# Side-chain swaps in a nanobody against a Katanobacteria protein

The target is a Katanobacteria protein containing a methylated-DNA-[protein]-cysteine S-methyltransferase DNA binding domain, and the binder is a 113-residue nanobody.

Target sequence: MIKKKVLKIVQMIPYGKVASYGQVALMAGIPRGARMVGQILRNTEEDILAGMDDLPWWRVINNAGRISIKGTKYHTPLMQKEKLAAEGIEVKDDLTFDIEKYRFRPSPDQLGKMGLDDKFIDLMVEKFFI

Starting nanobody: QVQLVESGGGLVQPGRSLRLSCAASGYTLSSSSSAWYRQAPGKQRELVASITIFDFTAYADSVKGRFTISRDNGKNTVYLQMNSLKPEDTAVYYCNVGNRGYWGQGTQVTVSS

Predicted starting complex, target first:
């Protein structure tokens, strides 16, 4: 189930690190799936409320290092900034930060041990220099 | 109810080592992320180290190479091995689980000659 795979990938992102929507998509085996990842995270808001911060949605961001969500009652741009700041990620007042400083970079070996196909591992290395 | 108990703090000389433990009850550590934070007097609490599912880790620059976070799922305990301790590591160390959901009471680490 692609939704469960996306949520599991998001749970791998450590405190103080971020991954882009495209990174999460590739780790889930969805080439060019960044928008789908965003929709999945938005559609699981009620599940996140039941889990009380079990899913670190704030650690997923666009590849330019900008907080670009429109916001809901429970997922607002300010809340994302505050959660990132609590983990030591310096977000500027214009809602940007240097994503490369904080990018989650699992090694190709780690990705292989998690069961990701070699073709997606190769794409991750090429696209994100993992 | 979830309870987190930190232990292993103390007074040590610079260059020595300590190992902190955080034992959890009412919560399974292997199913979520865990982290160590620290707070020195007059400063904000700062992230020190974290470990997630599949054992992905991250460290603050100030402790990288000296501190190691680990987890023993059989004991439901997360550890912080602190080597080459410096006076600036002096702080209360807190365990956090569930992506900021649950906090321990803290354990004092003092590094002083």
């Amino acid at each position: 189930m692609i939704k469960k795979k996306v949520l599991k990938i998001v749970q791998m992102i450590p405190y103080g690190k971020v991954a882009s929507y495209g990174q999460v998509a590739l780790m889930a085996g969805i080439p060019r799936g960044a928008r789908m990842v965003g929709q999945i995270l938005r559609n699981t808001e009620e599940d996140i409320l039941a889990g009380m911060d079990d899913l670190p949605w704030w650690r997923v961001i666009n590849n330019a290092g900008r907080i670009s969500i429109k916001g809901t009652k429970y997922h607002t741009p300010l809340m994302q900034k505050e959660k990132l700041a609590a983990e030591g990620i310096e977000v500027k007042d214009d809602l940007t930060f240097d994503i490369e400083k904080y990018r989650f970079r699992p090694s190709p070996d780690q990705l292989g041990k998690m069961g990701l196909d070699d073709k997606f591992i190769d794409l991750m290395v090429e696209k994100f220099f993992i | 109810q979830v309870q987190l108990v930190e232990s292993g703090g103390g007074l040590v000389q610079p260059g020595r080592s300590l190992r902190l433990s955080c034992a959890a009850s009412g919560y399974t550590l292997s199913s979520s992320s865990s982290a160590w934070y620290r707070q020195a007097p007059g400063k904000q609490r700062e992230l020190v180290a974290s470990i997630t599912i599949f054992d992905f880790t991250a460290y603050a620059d100030s402790v990288k190479g000296r501190f190691t976070i680990s987890r023993d799922n059989g004991k439901n305990t997360v550890y912080l091995q602190m080597n080459s301790l410096k006076p600036e590591d002096t702080a209360v160390y807190y365990c956090n689980v569930g992506n900021r959901g649950y906090w321990g009471q803290g354990t004092q680490v003092t590094v002083s000659s």

The site includes a target loop running from I13 to K17, helical residues such as K8, M12 and M114, and the acidic D53, D54 and E87. At the start, binder S33, A35, Y37, L47, S50, N96 and N99 gather around target Y15, while binder T52, I53, F54 and F56 in CDR2 cover target M12. Numbering runs sequentially along each chain and follows no antibody scheme.

All structures and binding changes here are computed predictions, not measurements. Each candidate is built from, and compared with, the baseline, meaning the best design so far.

## Y to I at position 27, S to T at 34, I to V at 53, G to L at 98

Set against the baseline, this variant is predicted to be a much weaker binder. Originally, binder I53 rests on target K8, Q11 and M12, while the other three residues only graze the target. The candidate has no reliable pose, so contacts cannot tell us which swap is responsible. The starting design stays.

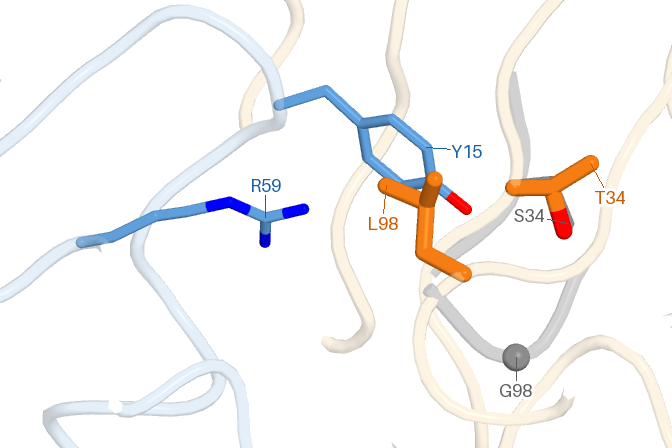
G to L at position 98 and S to T at 34, overlaid on the earlier pose, with old side chains gray, new ones orange, and target Y15 and R59 blue. Here and below, any dashes link polar atoms that lie close in one sampled model; the description keeps to bonds found in a majority of the models.

## G to K at position 101

With this swap, predicted affinity increases greatly. Binder G101 in CDR3 has no steady contact, and the lysine only brushes target D53. Elsewhere, binder Y37 gains a hydrogen bond to the backbone of target A86, and binder R100 settles against the same alanine. The benefit may be indirect, since replacing a flexible glycine can steady a loop. K101 joins the baseline.

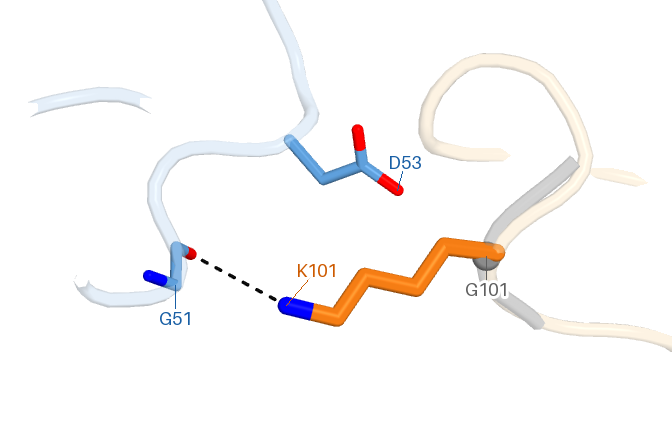
G to K at position 101, with target G51 and D53.

## S to R at position 32, F to M at 54

I'd call this pair a predicted winner for binding. In CDR1, binder S32 hardly reaches target D54, whereas the longer, positive arginine forms a salt bridge with it. In CDR2, the flexible methionine keeps phenylalanine's contact with target M12 and adds K113 and M114. Binder S33, A35 and Y37 lose their packing on target Y15, apparently a tolerable cost. Both swaps carry forward, though this comparison cannot divide the credit.

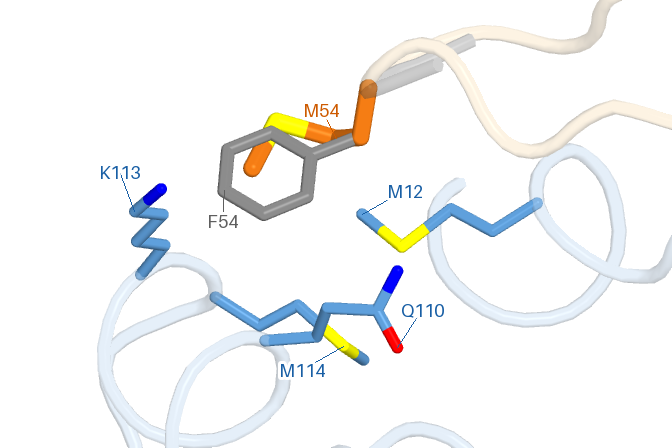
F to M at position 54, with target M12, Q110, K113 and M114.

## S to I at position 31, R to Y at 32

For these CDR1 swaps, the computed call is greatly weakened binding. In the baseline, binder S31 skims target Q11 and binder R32 pairs with target D54. Tyrosine cannot supply that charge, which may matter, but no dependable pose emerges and the isoleucine could also contribute. Neither swap is kept.

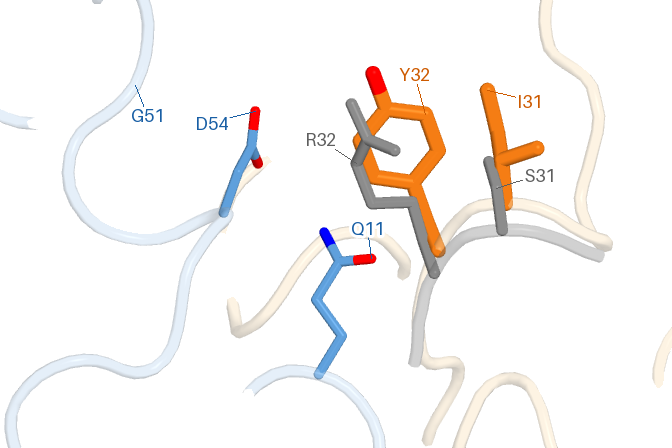
R to Y at position 32 and S to I at 31, with target Q11, G51 and D54.

## R to S at position 32, I to K at 53

In silico, these swaps should lower affinity sharply. The salt bridge to target D54 gives way to a serine hydrogen bond, and the lysine finds no steady partner where isoleucine lay against target K8, Q11 and M12. Binder R100 also loses a salt bridge to target E87. Packing around target Y15 returns but seems not to compensate, and the baseline stands.

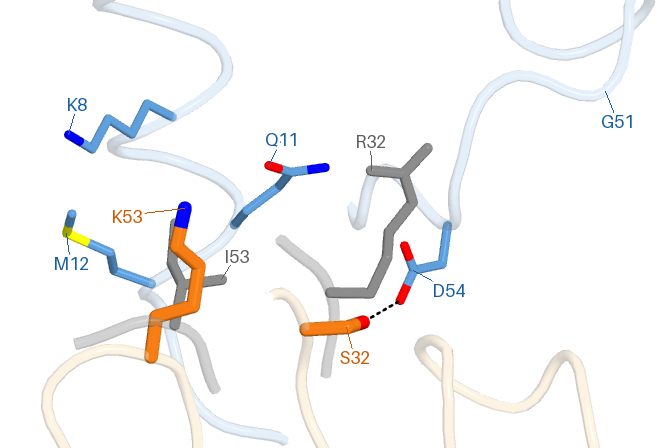
I to K at position 53 and R to S at 32, with target K8, Q11, M12 and D54.

## M to F at position 54

This variant is modelled as a weaker binder than the baseline. Methionine touches target M12, K113 and M114, while phenylalanine touches K8 and M12. Neighbouring binder I53 loses its hold on target K8 and Q11, so the rigid ring may compete with it for space. This single swap shows that methionine is favored in the present setting, and it stays.

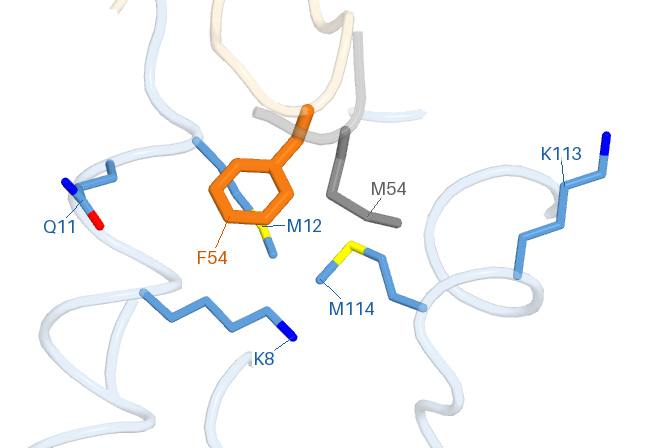
M to F at position 54, with target K8, Q11, M12, K113 and M114.

## S to W at position 50, T to E at 52

With these CDR2 swaps, affinity is expected to fall steeply. Binder S50 lies at the edge of target Y15, while binder T52 packs against target M12 and P14 and hydrogen-bonds to the M12 backbone. The candidate cannot be placed with confidence. Tryptophan may be too bulky, or glutamate may bury an unpaired charge. Both are dropped.

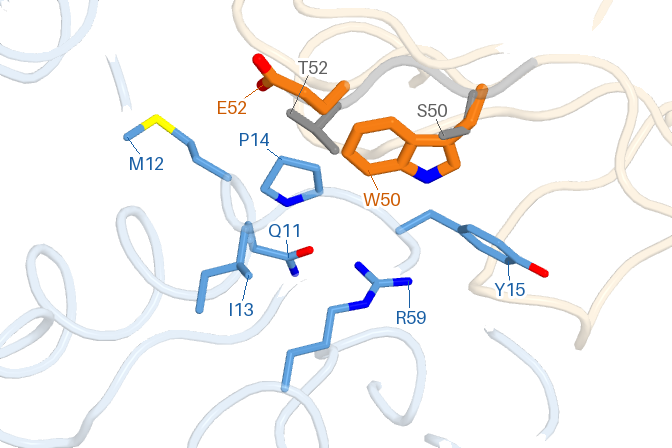
T to E at position 52 and S to W at 50, with target M12, P14 and Y15.

## R to S at position 32, I to K at 53, A to N at 58, R to L at 100

I'd call this set a winner for predicted binding. Binder S32 gives up the salt bridge to target D54, and binder K53 trades packing for a hydrogen bond to target Q11. Where alanine scarcely met target Y15, binder N58 hydrogen-bonds to its backbone and leans on target K17.

In CDR3, the old arginine pairs with target E87 but sits near the like charge of target R59. Leucine removes that conflict and nestles among target Y15, W58, K83, A86 and E87. Because the first two swaps fare badly by themselves, the gain probably comes from N58, L100 or both. All four enter the baseline.

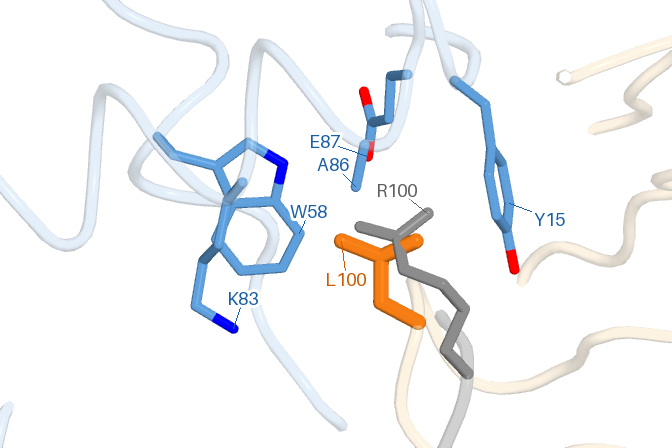
R to L at position 100, with target Y15, W58, K83, A86 and E87.

## S to Y at position 33, L to Y at 100

Against the baseline, this variant is predicted to bind far more weakly. Binder S33 and L100 both already lie against target Y15, so added rings may overcrowd it. Without a trustworthy pose, that remains an inference. The baseline is unchanged.

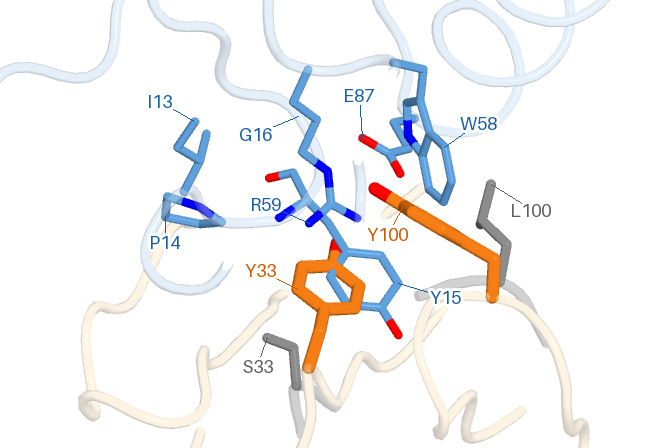
L to Y at position 100 and S to Y at 33, overlaid on the earlier pose, with target Y15, W58, R59 and E87.

## A to T at position 35

For this swap, the computed call is much weaker binding. The methyl group of binder A35 sits directly against target Y15. Threonine adds a branch and a hydroxyl, and the model no longer settles on a pose. Such a large response to a modest change suggests there is little spare room. Alanine stays.

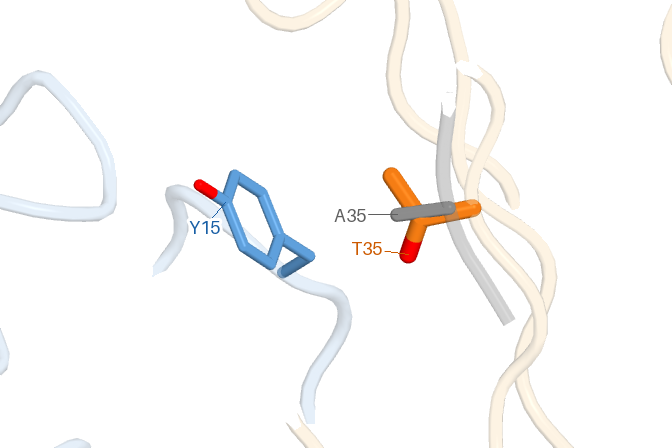
A to T at position 35, with target Y15.

## S to G at position 33, A to W at 35

In silico, this pair should cut affinity heavily. Both original residues contact target Y15. Glycine removes one side chain, while tryptophan adds far more bulk than threonine did. The result fits the idea of a tight space at binder position 35, though there is no reliable structure to check. Neither swap survives.

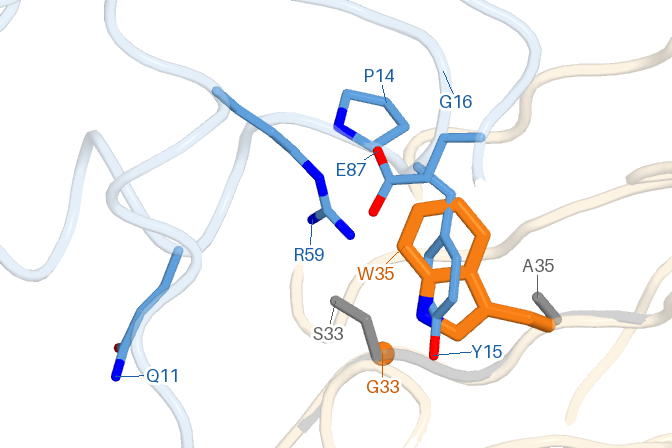
A to W at position 35 and S to G at 33, overlaid on the earlier pose, with target P14, Y15 and G16.

## S to M at position 31, S to K at 34, T to S at 57, G to D at 98

With these swaps, predicted affinity decreases greatly. The first three positions make little or no contact before or after. Binder D98, however, presses its negative charge against target D54, which glycine only grazed. Binder N99 loses its hydrogen bond to that residue's backbone, and binder L100 leaves target W58. Repulsion that unsettles CDR3 is a plausible cause, although the aspartate is not tested alone. The baseline holds.

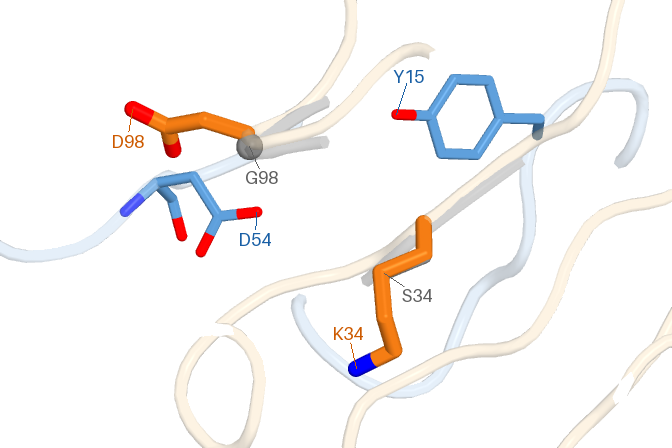
G to D at position 98 and S to K at 34, with target Y15 and D54.

## M to L at position 54, L to G at 100

I'd call this pair a predicted loser for binding. Binder L54 touches target M12 just as methionine does. Binder G100 keeps only a faint contact with target Y15, giving up W58, K83, A86 and E87. That lost packing is the likelier cause, and both swaps are discarded.

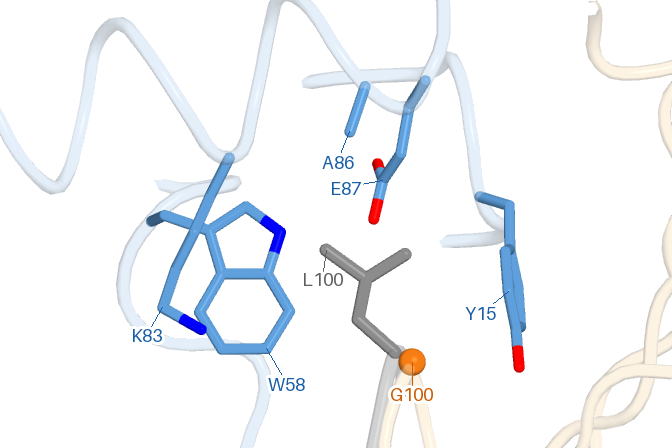
L to G at position 100, with target Y15, W58, K83, A86 and E87.

## F to Y at position 56, N to S at 96

The computed call here is a large loss of binding, with no convincing pose. In the baseline, binder F56 lies among target M12, F104, P106, Q110 and M114, a largely nonpolar patch that may not accept a hydroxyl. Binder N96 hydrogen-bonds to target Y15, which the shorter serine may not reach. Either could explain the loss, and neither is kept.

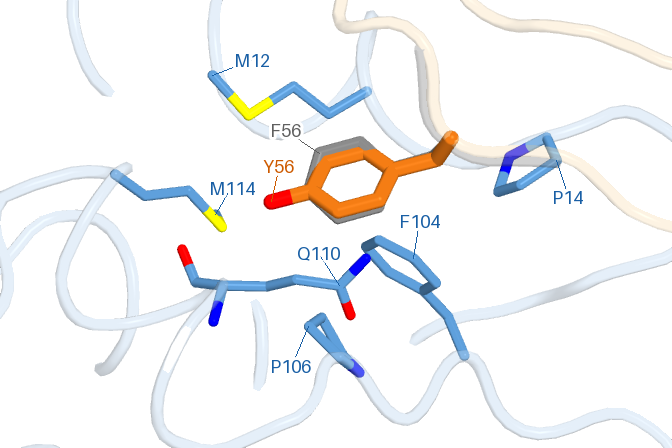
F to Y at position 56, overlaid on the earlier pose, with target M12, F104, P106, Q110 and M114.

## M to F at position 54, G to N at 98

In silico, this pair should raise affinity. Binder M54 by now touches only target M12, whereas phenylalanine spreads across target K8, Q11, M12 and M114. The uncharged asparagine keeps glycine's light contacts with target Y15 and D54 and also skims D53.

Recall that the same swap at position 54 lost earlier. Its binder neighbour has since changed from I53 to K53, perhaps freeing room for the ring, but N98 may also contribute. Both swaps join the baseline.

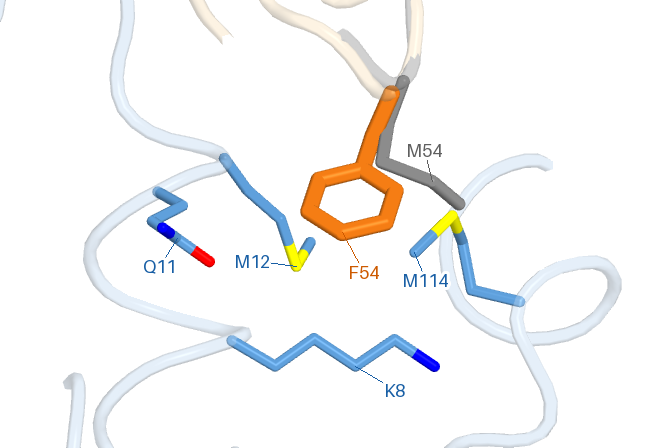
M to F at position 54, with target K8, Q11, M12 and M114.

## Y to L at position 27, S to G at 33, T to Y at 52, K to R at 101

This variant is expected to be a much weaker binder than the baseline. Binder Y27 and K101 have little or no direct contact, but binder S33 supports target Y15, and binder T52 fits against target M12 and P14. Changing those two is the more obvious risk, though the pose is too uncertain to assign blame. All four swaps are dropped.

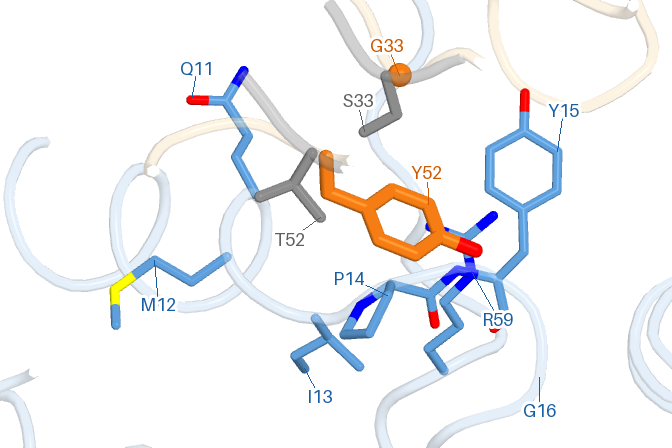
T to Y at position 52 and S to G at 33, overlaid on the earlier pose, with target M12, P14 and Y15.

## T to L at position 52, F to V at 56, N to V at 96, N to F at 98

With these swaps, modelled affinity drops sharply and no clear binding arrangement remains. They enlarge the residue against target M12 and P14, remove the ring beside target F104, delete a hydrogen-bond partner of target Y15, and add bulk near target D53 and D54. Any of these could matter. The baseline is retained.

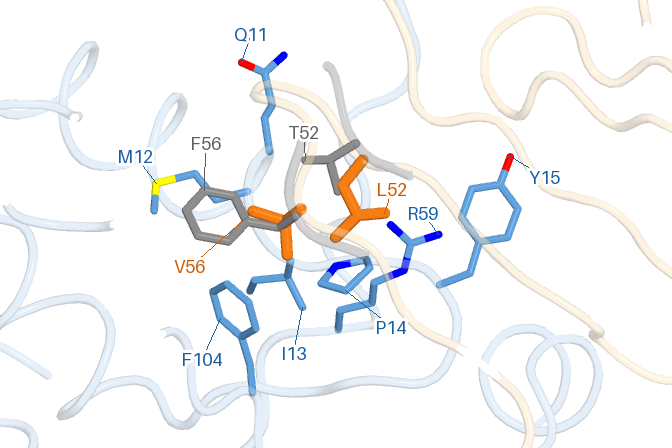
F to V at position 56 and T to L at 52, overlaid on the earlier pose, with target M12, P14, Y15 and F104.

## F to L at position 56, N to V at 58

I'd call this pair a heavy loser for predicted binding. Leucine keeps target M12, F104 and Q110 but misses P106 and M114. Valine keeps target P14 but loses K17 and the hydrogen bond to the Y15 backbone. Binder S50 also loses its bond to that backbone, and binder F54 slips from target Q11 and M114, suggesting that CDR2 loosens broadly. Neither swap is adopted.

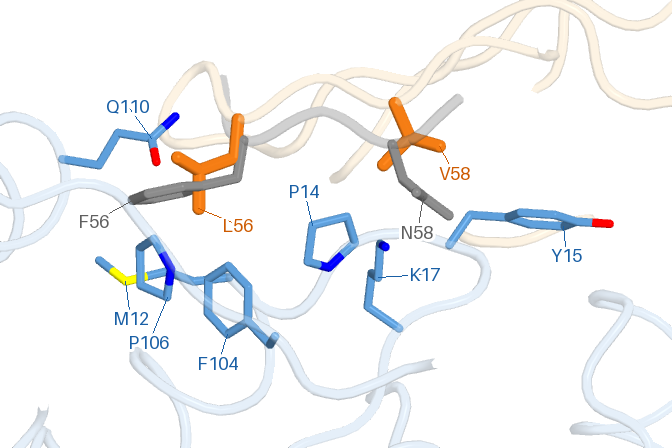
F to L at position 56 and N to V at 58, with target M12, P14, Y15, K17, F104 and P106.

## The resulting design

The best design overall is the candidate that introduces F54 and N98 together, and it is predicted to bind far better than the start. Its net swaps are I to K at position 53, A to N at 58, G to N at 98, R to L at 100 and G to K at 101. Positions 32 and 54 are back to their original residues.

Final nanobody: QVQLVESGGGLVQPGRSLRLSCAASGYTLSSSSSAWYRQAPGKQRELVASITKFDFTNYADSVKGRFTISRDNGKNTVYLQMNSLKPEDTAVYYCNVNNLKYWGQGTQVTVSS

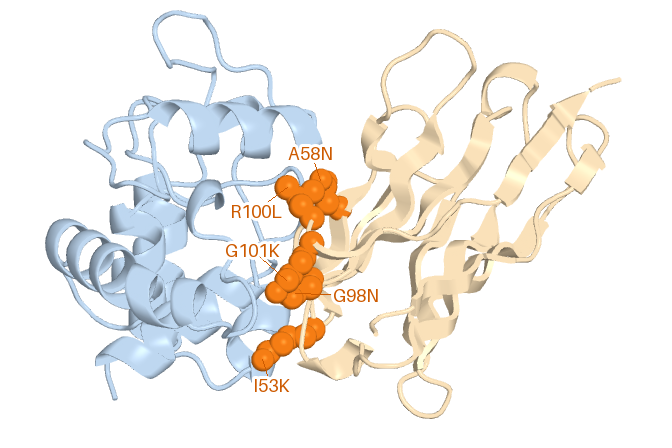
The whole final complex, with the target pale blue, the binder pale orange and side chains that differ from the start as orange spheres.

## What this target wants from a binder

The predictions favor a close fit around target Y15. The binder builds it from small S33, A35 and S50, framework Y37 and L47, and hydrogen bonds from N58, N96 and N99. Binder L100 extends the packing toward target W58 and A86. Lysine is favored over glycine at binder position 101, probably for an indirect reason.

Around target M12, the predictions favor a compact T52 and an aromatic F56 on the binder. Binder position 54 suits a hydrophobic side chain, with the choice between methionine and phenylalanine apparently depending on the rest of the design.

The clearest thing to avoid is enlarging binder A35. Combined swaps also argue, less directly, against bulky residues at binder positions 33, 50 and 52, a negative charge at 98 beside target D54, and giving up the ring at 56 or the leucine at 100.